Biochemist: What is the target, and where is its site?

Structural biologist: It is a Sphingomonadales toxin, or possibly one domain of it. The site is mostly helical, with an adjoining strand, and mixes charged and hydrophobic side chains.

Biochemist: The target sequence is: MRLELSRKAKADLDDIRDYSVQRFGEARAILYLDPIEQAFRRILQFPESGASRSDLSTELRSISVGRHRLYYRVYAERVRIVRILHHAMEIERHL

The starting antibody Fv is: VH: QVQLVQSGAEVKKPGASVKVSCKASGYLFPGKELNWMRQAPGQGLEWMGWILPLIRYTTYADKFQGRVTFTLDTSISTAYMELSRLRSDDTAVYYCAREVKVLDNKPFDYWGQGTLVTVSS VL: DVVMTQSPLSLPVTLGQPASISCRSSQSLLFDGGFDALHWYLQKPGQSPQLLIYLVSNRASGVPDRFSGSGSGTDFTLKISRVEAEDVGVYYCMQSVEYPDTFGQGTKLEIK

In silico complex, binder last:
């Protein structure tokens, strides 16, 4: 079982990193991003632990991480992170 | 300014491993992804994957999955690419390159000088 | 994987004349509904690749205005209005619409 980022999820992560470094500096940005990296490990270990979001899209799951939600899908041999969005955003506009 | 300085050329036998270093300077090293590419003699460029130093996340091209490992030492702003179980068709110049963010997409704006790895019996 | 196909693979040009290089992709390079994720690199003899054009038509810093890019979807073109001796090298297109990033085969530009 492997974890991969979609290109959109990579762009989401890049934005979070850039915001964090600009606002808080390098050292504090690490603290802000550590929960996201830990959530990746947790999803890989327990792929079905996230809340089902079949209301939005077939087989979509989500998990909260700080002020963000990770949206992901589980496949036979991999987990794909679809988006990483701030919880204040409307998810339907960004899927 | 921005520089990526790679380790020197290596000669290896089939079945061995190689570890290429890429030392960054002139920018905030943890804040930008480093990509690895290779170029076989007389051939084109091939993307191998990337590492984001800030969260220690790596992505490898499927072709290299299980043989390549990207690591870092942030205290000296250095990234490493290790390729194992070398074959003669791994003979190539290996490059590290920095992504630059442009809108939602990231071309490679600075490249290391390249490291020739020769695999021969 | 997205396949990138360049033509010609070899491009001999008379100094001062225009040059044109084609790049085609096996699928649309339109990213997130807004931009075609297509970039051009130049590898001069004995050097590392350098960024030339990003997102189809934007010149990288320090790139002369005789270089221009155009295209959309699956068909892209790099043009040099008047070739100079320093333009010799191998030109690569690259897509970044989906992983893995992939390059064209390269076009070797030479002065004849």
């Amino acid at each position: 079982m492997r974890l991969e980022l979609s290109r959109k999820a990579k762009a989401d992560l890049d934005d979070i990193r850039d915001y964090s470094v600009q606002r808080f500096g390098e050292a504090r940005a690490i603290l802000y991003l550590d929960p996201i990296e830990q959530a990746f490990r947790r999803i890989l270990q327990f792929p079905e632990s996230g809340a089902s979001r079949s209301d939005l899209s077939t087989e979509l799951r989500s998990i909260s991480v700080g002020r963000h939600r990770l949206y992901y899908r589980v496949y036979a041999e991999r987990v794909r992170i679809v988006r990483i969005l701030h919880h204040a955003m409307e998810i339907e506009r960004h899927l | 300014q921005v520089q990526l300085v790679q380790s020197g050329a290596e000669v290896k036998k089939p079945g061995a491993s190689v570890k290429v270093s890429c030392k960054a300077s002139g920018y905030l090293f943890p804040g930008k992804e480093l990509n690895w590419m290779r170029q076989a003699p007389g051939q084109g460029l091939e993307w191998m994957g990337w590492i984001l130093p800030l969260i220690r996340y790596t992505t490898y091209a499927d072709k290299f999955q299980g043989r390549v490992t990207f690591t870092l030492d942030t205290s000296i702003s250095t990234a490493y690419m290790e390729l194992s179980r070398l074959r003669s068709d791994d003979t190539a110049v290996y490059y590290c390159a920095r992504e630059v963010k442009v809108l939602d997409n990231k071309p490679f704006d600075y490249w290391g000088q390249g490291t020739l790895v020769t695999v021969s019996s | 994987d997205v396949v990138m196909t360049q033509s010609p693979l070899s491009l001999p040009v008379t100094l001062g004349q225009p040059a044109s290089i084609s790049c085609r992709s096996s699928q649309s390079l339109l990213f997130d509904g807004g931009f075609d994720a297509l970039h051009w690199y130049l590898q001069k003899p004995g050097q590392s690749p350098q960024l030339l054009i990003y997102l189809v038509s934007n010149r990288a810093s320090g790139v002369p205005d005789r270089f221009s890019g155009s295209g959309s979807g699956t068909d892209f073109t790099l043009k040099i209005s008047r070739v100079e001796a320093e333009d010799v090298g191998v030109y690569y297109c690259m897509q970044s619409v989906e992983y893995p990033d992939t390059f064209g085969q390269g076009t070797k530009l030479e002065i004849k």

Structural biologist: All structures and binding outcomes here are computed predictions, not measurements. H: and L: mark the antibody's heavy and light chains, each numbered sequentially; target residues have no prefix. Each round modifies the baseline, the best design so far.

Biochemist: H:L54, in CDR-H2, rests against R17, I30 and L33. Would an H:L54P variant lose grip?

Structural biologist: No, its predicted grip stays about the same, so the baseline stands. Proline trades L33 for V21, perhaps an even exchange.

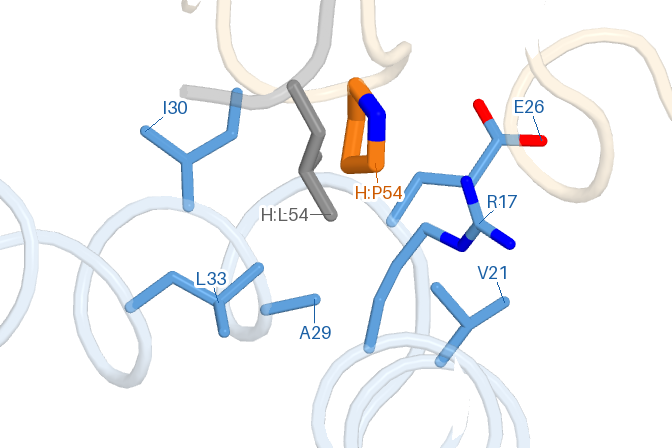
H:L54P near R17, V21, I30 and L33, with the old side chain gray, the new orange and target residues blue. The close-ups each come from a single predicted structure, whose polar contacts are dashed; only those that persist from model to model count as bonds in the text.

Biochemist: Nearby H:R56 has no lasting target contact. Would H:R56H compromise the hold?

Structural biologist: Unlikely; the hold probably stays the same. Histidine finds no steady partner either.

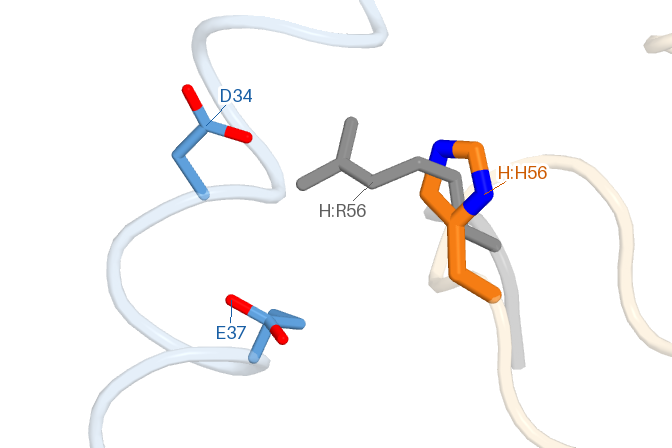
H:R56H near D34 and E37.

Biochemist: H:L52, in the same loop, leans on R17. Does H:L52V damage binding?

Structural biologist: It does; predicted binding suffers. No reliable pose emerges, but valine may be too short here.

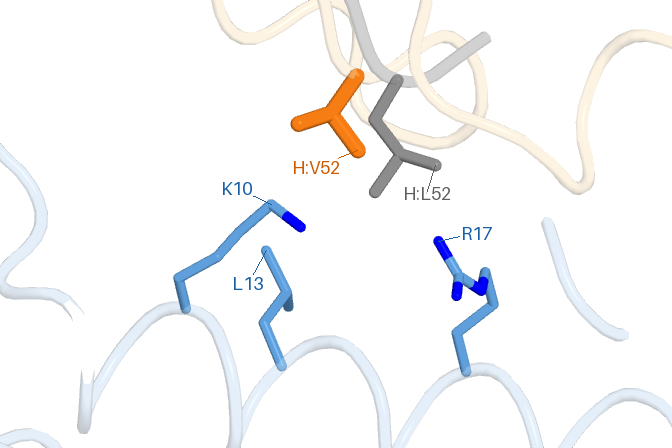
H:L52V near K10, L13 and R17.

Biochemist: In CDR-L3, L:S96 and L:Y99 hydrogen-bond to R7, which L:V97 grazes. Does H:L52M/L:S96Q/L:V97N/L:Y99E raise, lower or preserve binding?

Structural biologist: It lowers predicted binding. The pose is uncertain, and no single substitution can be blamed.

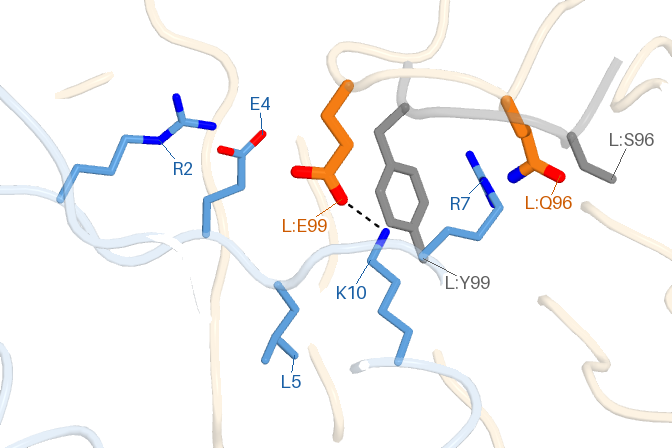
L:Y99E/L:S96Q near L5, R7 and K10.

Biochemist: Returning to the leucine against R17, how would you characterise H:L52W?

Structural biologist: Essentially unchanged binding is predicted. Tryptophan reaches K10 and L13 too, but its bulk may offset that gain.

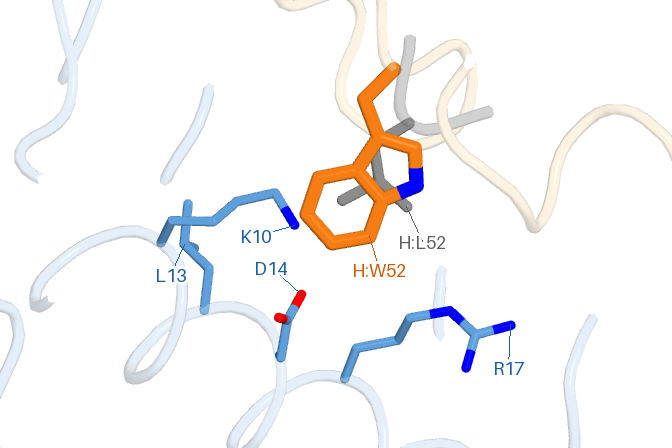
H:L52W near K10, L13, D14 and R17.

Biochemist: H:Y57 touches L3, L5 and F40 and hydrogen-bonds to L3's backbone; H:N105 skims R7. Would H:Y57I/H:N105E/L:V97D/L:Y99D lose grip?

Structural biologist: Yes, its predicted grip loosens greatly. Without a dependable pose, repulsion among the added acids is only a guess.

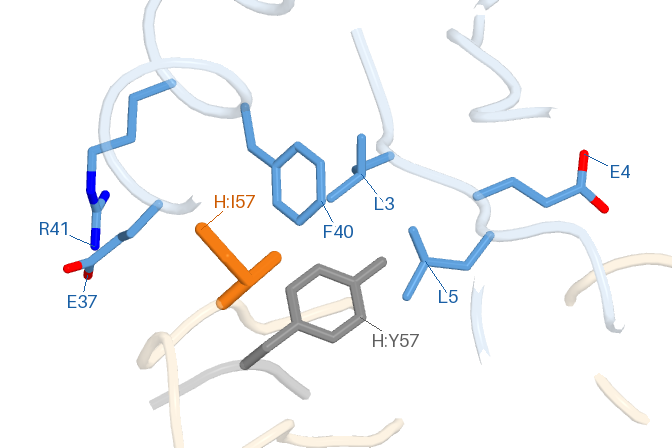
H:Y57I near L3, L5 and F40.

Biochemist: In CDR-H3, H:K101 pairs with D15 and D18, and H:D104 sits near D15. L:F35 lacks steady contacts. Would H:K101H/H:D104T/L:F35G/L:V97Y compromise the hold?

Structural biologist: Yes, a weaker hold is predicted. Losing the lysine's salt bridges may contribute, though the geometry is unresolved.

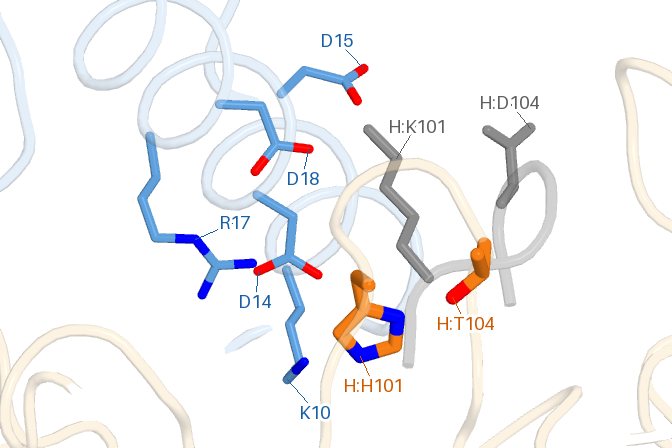
H:K101H/H:D104T near D14, D15 and D18.

Biochemist: H:L28 touches E26, and L:D101 forms a salt bridge with R7. Does H:L28Q/H:D104M/L:V97Y/L:D101E damage binding?

Structural biologist: It does; computed binding suffers, with no trustworthy structure to explain why. The starting design remains the baseline.

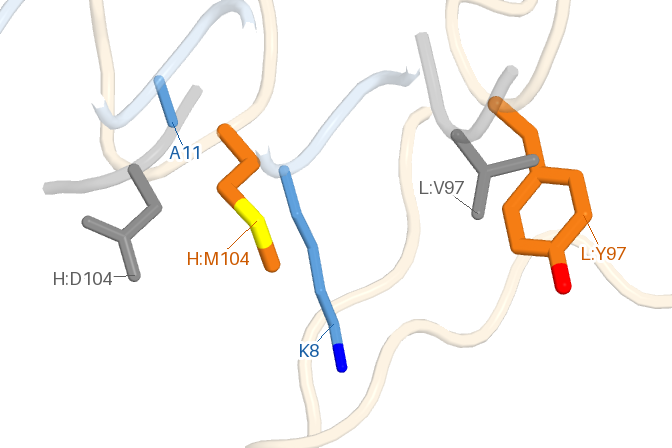
H:D104M/L:V97Y near K8 and A11.

Biochemist: H:Y57 lies against L3, L5 and F40. Does H:Y57L raise, lower or preserve binding?

Structural biologist: It raises predicted binding and joins the baseline. Leucine keeps the F40 contact but loses the hydrogen bond. It may fit this hydrophobic patch more comfortably, though contacts alone don't explain the gain.

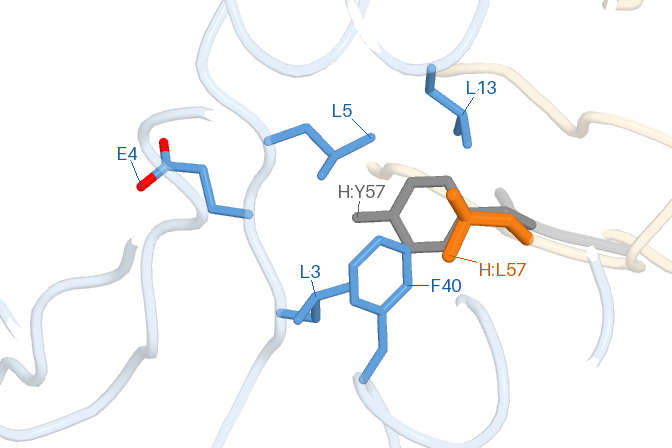
H:Y57L near L3, L5 and F40.

Biochemist: H:G31's backbone bonds to R17, while L:F31, L:S96 and L:Y99 surround R7. How would you characterise H:G31E/L:F31L/L:S96N/L:Y99T?

Structural biologist: Severely impaired binding is predicted. The pose is unreliable, but removing both aromatic rings around R7 could contribute.

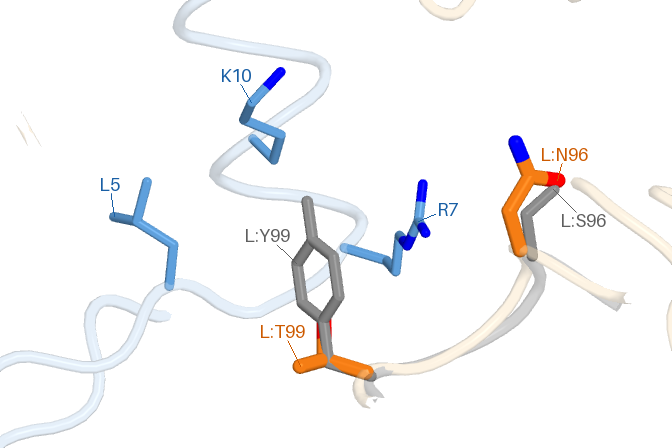
L:Y99T/L:S96N, overlaid on the baseline pose, near L5, R7 and K10.

Biochemist: H:L52 still rests on R17. Would H:L52F lose grip?

Structural biologist: No, its predicted grip tightens greatly, making this the baseline. Phenylalanine contacts L13, D14, R17 and L33. Its flat ring plausibly fills a space that leucine and valine underfill and tryptophan fits differently.

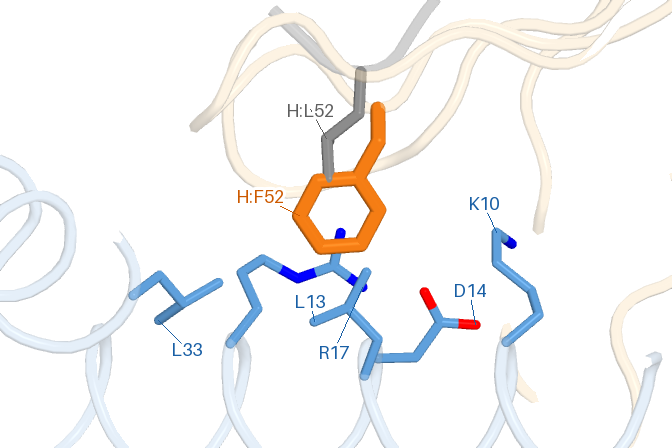
H:L52F near L13, D14, R17 and L33.

Biochemist: L:D32, in CDR-L1, forms a salt bridge with K8. Would L:D32W compromise the hold?

Structural biologist: Unlikely; the hold probably stays the same, so aspartate remains. Packing against K8, A11 and R83 may compensate for the lost charge pair.

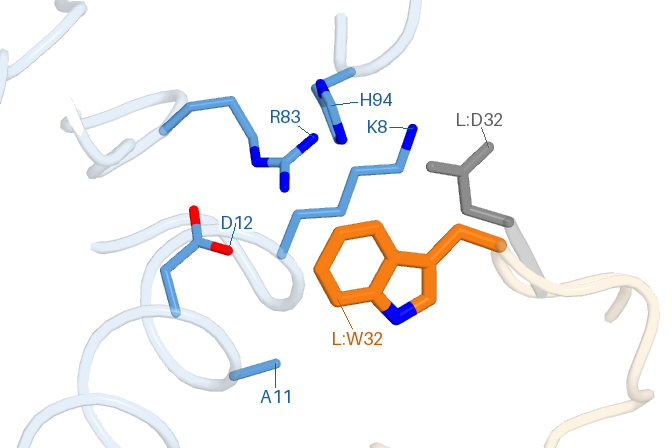
L:D32W near K8, A11 and R83.

Biochemist: H:E33, in CDR-H1, bridges K10 and R17 close to acidic D14. Does H:E33D damage binding?

Structural biologist: It doesn't; predicted binding improves, and the substitution carries forward. Both salt bridges persist, with D14 still close. The shorter acid may sacrifice less flexibility to make them.

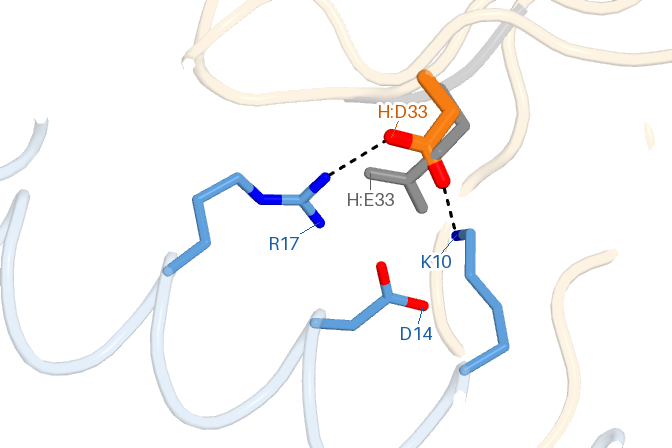
H:E33D near K10, D14 and R17.

Biochemist: H:D33 and H:F52 both engage R17, H:D104 touches A11, and L:E98 grazes R7. Does H:D33G/H:F52I/H:D104I/L:E98R raise, lower or preserve binding?

Structural biologist: It lowers predicted binding sharply. Glycine forfeits both salt bridges, and H:I52 misses D14 and L33. Together those losses probably outweigh H:I104's new contact with R7.

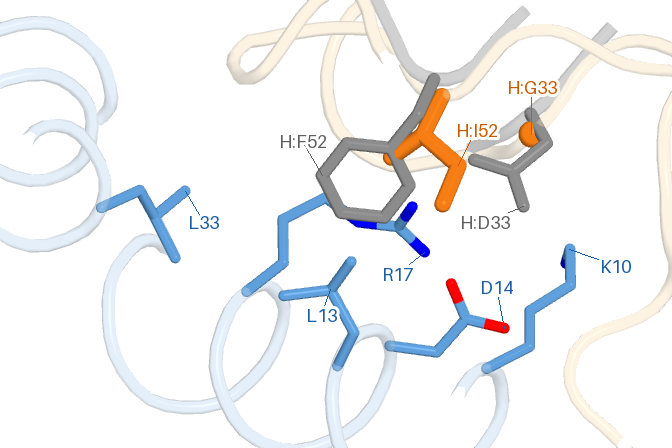
H:F52I/H:D33G near K10, L13, R17 and L33.

Biochemist: H:P30 touches E26, H:G31 bonds to R17, and L:Y99 contacts R7 and K10. How would you characterise H:P30Y/H:G31A/L:V97Y/L:Y99D?

Structural biologist: Predicted binding is about unchanged, and the baseline stays. H:Y30 adds V21, alanine keeps the backbone bond, and L:D99 pairs with R7, possibly offsetting the lost ring.

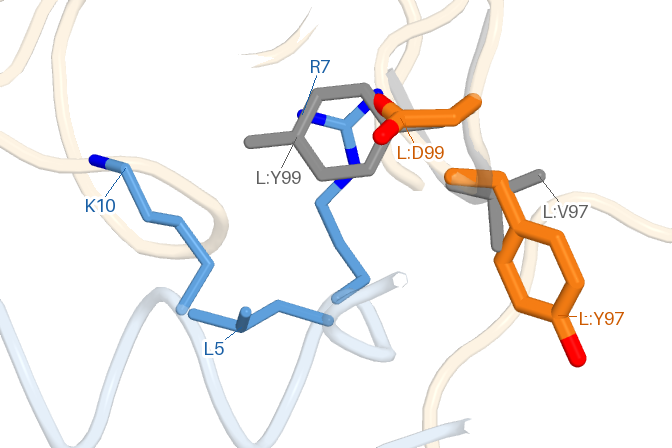
L:Y99D/L:V97Y near L5, R7 and K10.

Biochemist: H:K106 pairs with D14 but lies near positive K10 and R17; H:D104 lies near negative D15. L:G34 has no steady partner. Would H:P30V/H:D104M/H:K106T/L:G34R lose grip?

Structural biologist: No, its predicted grip tightens, and all four enter the baseline. Methionine lies against K8 and A11, threonine hydrogen-bonds to R7, valine retains E26, and arginine makes no stable contact. Relieving like-charge repulsion may help, but no substitution earns individual credit.

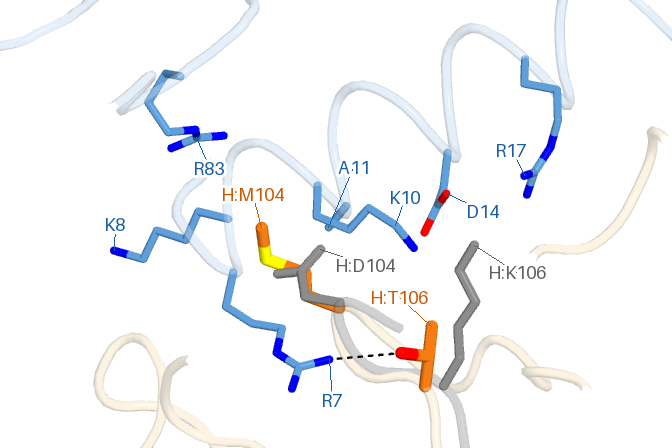
H:D104M/H:K106T near R7, K8, A11 and D14.

Biochemist: L:S96 bonds to R7 through its backbone. Would L:S96M compromise the hold?

Structural biologist: Unlikely; the hold probably stays the same, so serine remains. Packing against R7 replaces the bond, apparently an even trade.

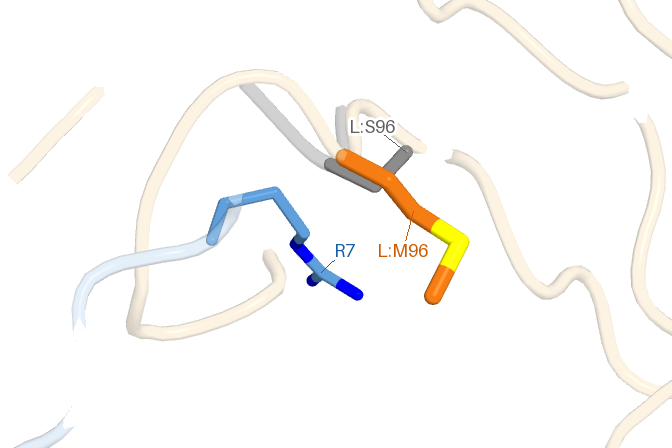
L:S96M beside R7.

Biochemist: H:T106 hydrogen-bonds to R7. Does H:T106E damage binding?

Structural biologist: It doesn't; predicted binding is stable, and threonine stays. Glutamate pairs with K10 but approaches D14, so attraction and repulsion may cancel.

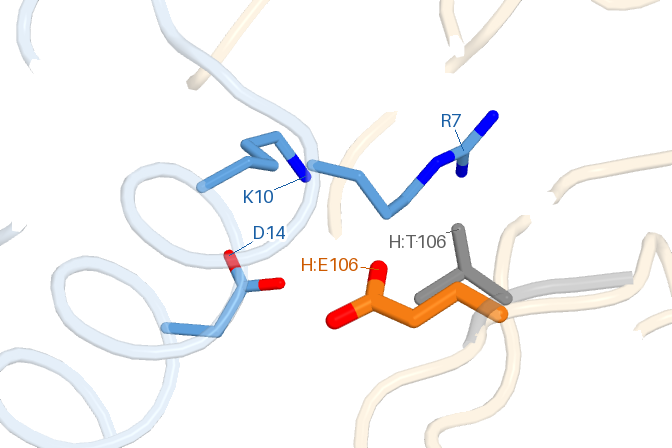
H:T106E near R7, K10 and D14.

Biochemist: Which design is best overall?

Structural biologist: The one carrying H:P30V/H:E33D/H:L52F/H:Y57L/H:D104M/H:K106T/L:G34R, predicted to bind far better than the start. Its sequence is: VH: QVQLVQSGAEVKKPGASVKVSCKASGYLFVGKDLNWMRQAPGQGLEWMGWIFPLIRLTTYADKFQGRVTFTLDTSISTAYMELSRLRSDDTAVYYCAREVKVLMNTPFDYWGQGTLVTVSS VL: DVVMTQSPLSLPVTLGQPASISCRSSQSLLFDGRFDALHWYLQKPGQSPQLLIYLVSNRASGVPDRFSGSGSGTDFTLKISRVEAEDVGVYYCMQSVEYPDTFGQGTKLEIK

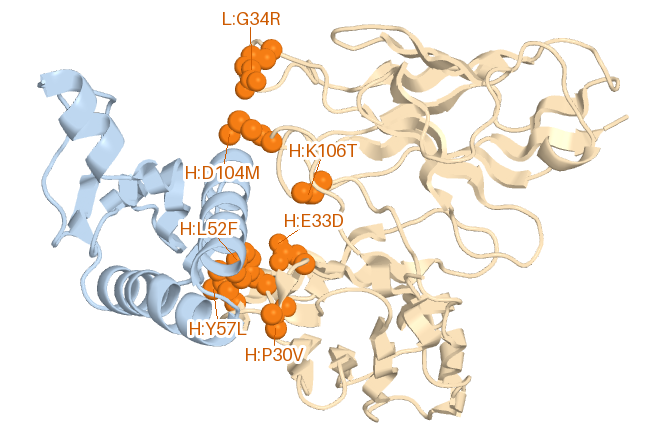
The final complex, with the target pale blue, the binder pale orange and side chains differing from the start as orange spheres.

Biochemist: What does this target want from a binder?

Structural biologist: The predictions favor a hydrophobic CDR-H2: above all H:F52 against L13, R17 and L33, plus H:L57 against L5 and F40. Fit seems to matter more than bulk.

They also favor acids facing the target's basic residues: short H:D33 between K10 and R17, supported by H:E99 at K10 and L:D101 at R7. L:F31 and L:Y99 flank R7 with rings, while H:K101 pairs with D15. Where target charges alternate, the best design uses uncharged H:M104 and H:T106, although glutamate is tolerated at the latter.

The predictions discourage valine in place of H:F52, and combinations that remove H:D33's salt bridges along with that phenylalanine, or both rings around R7.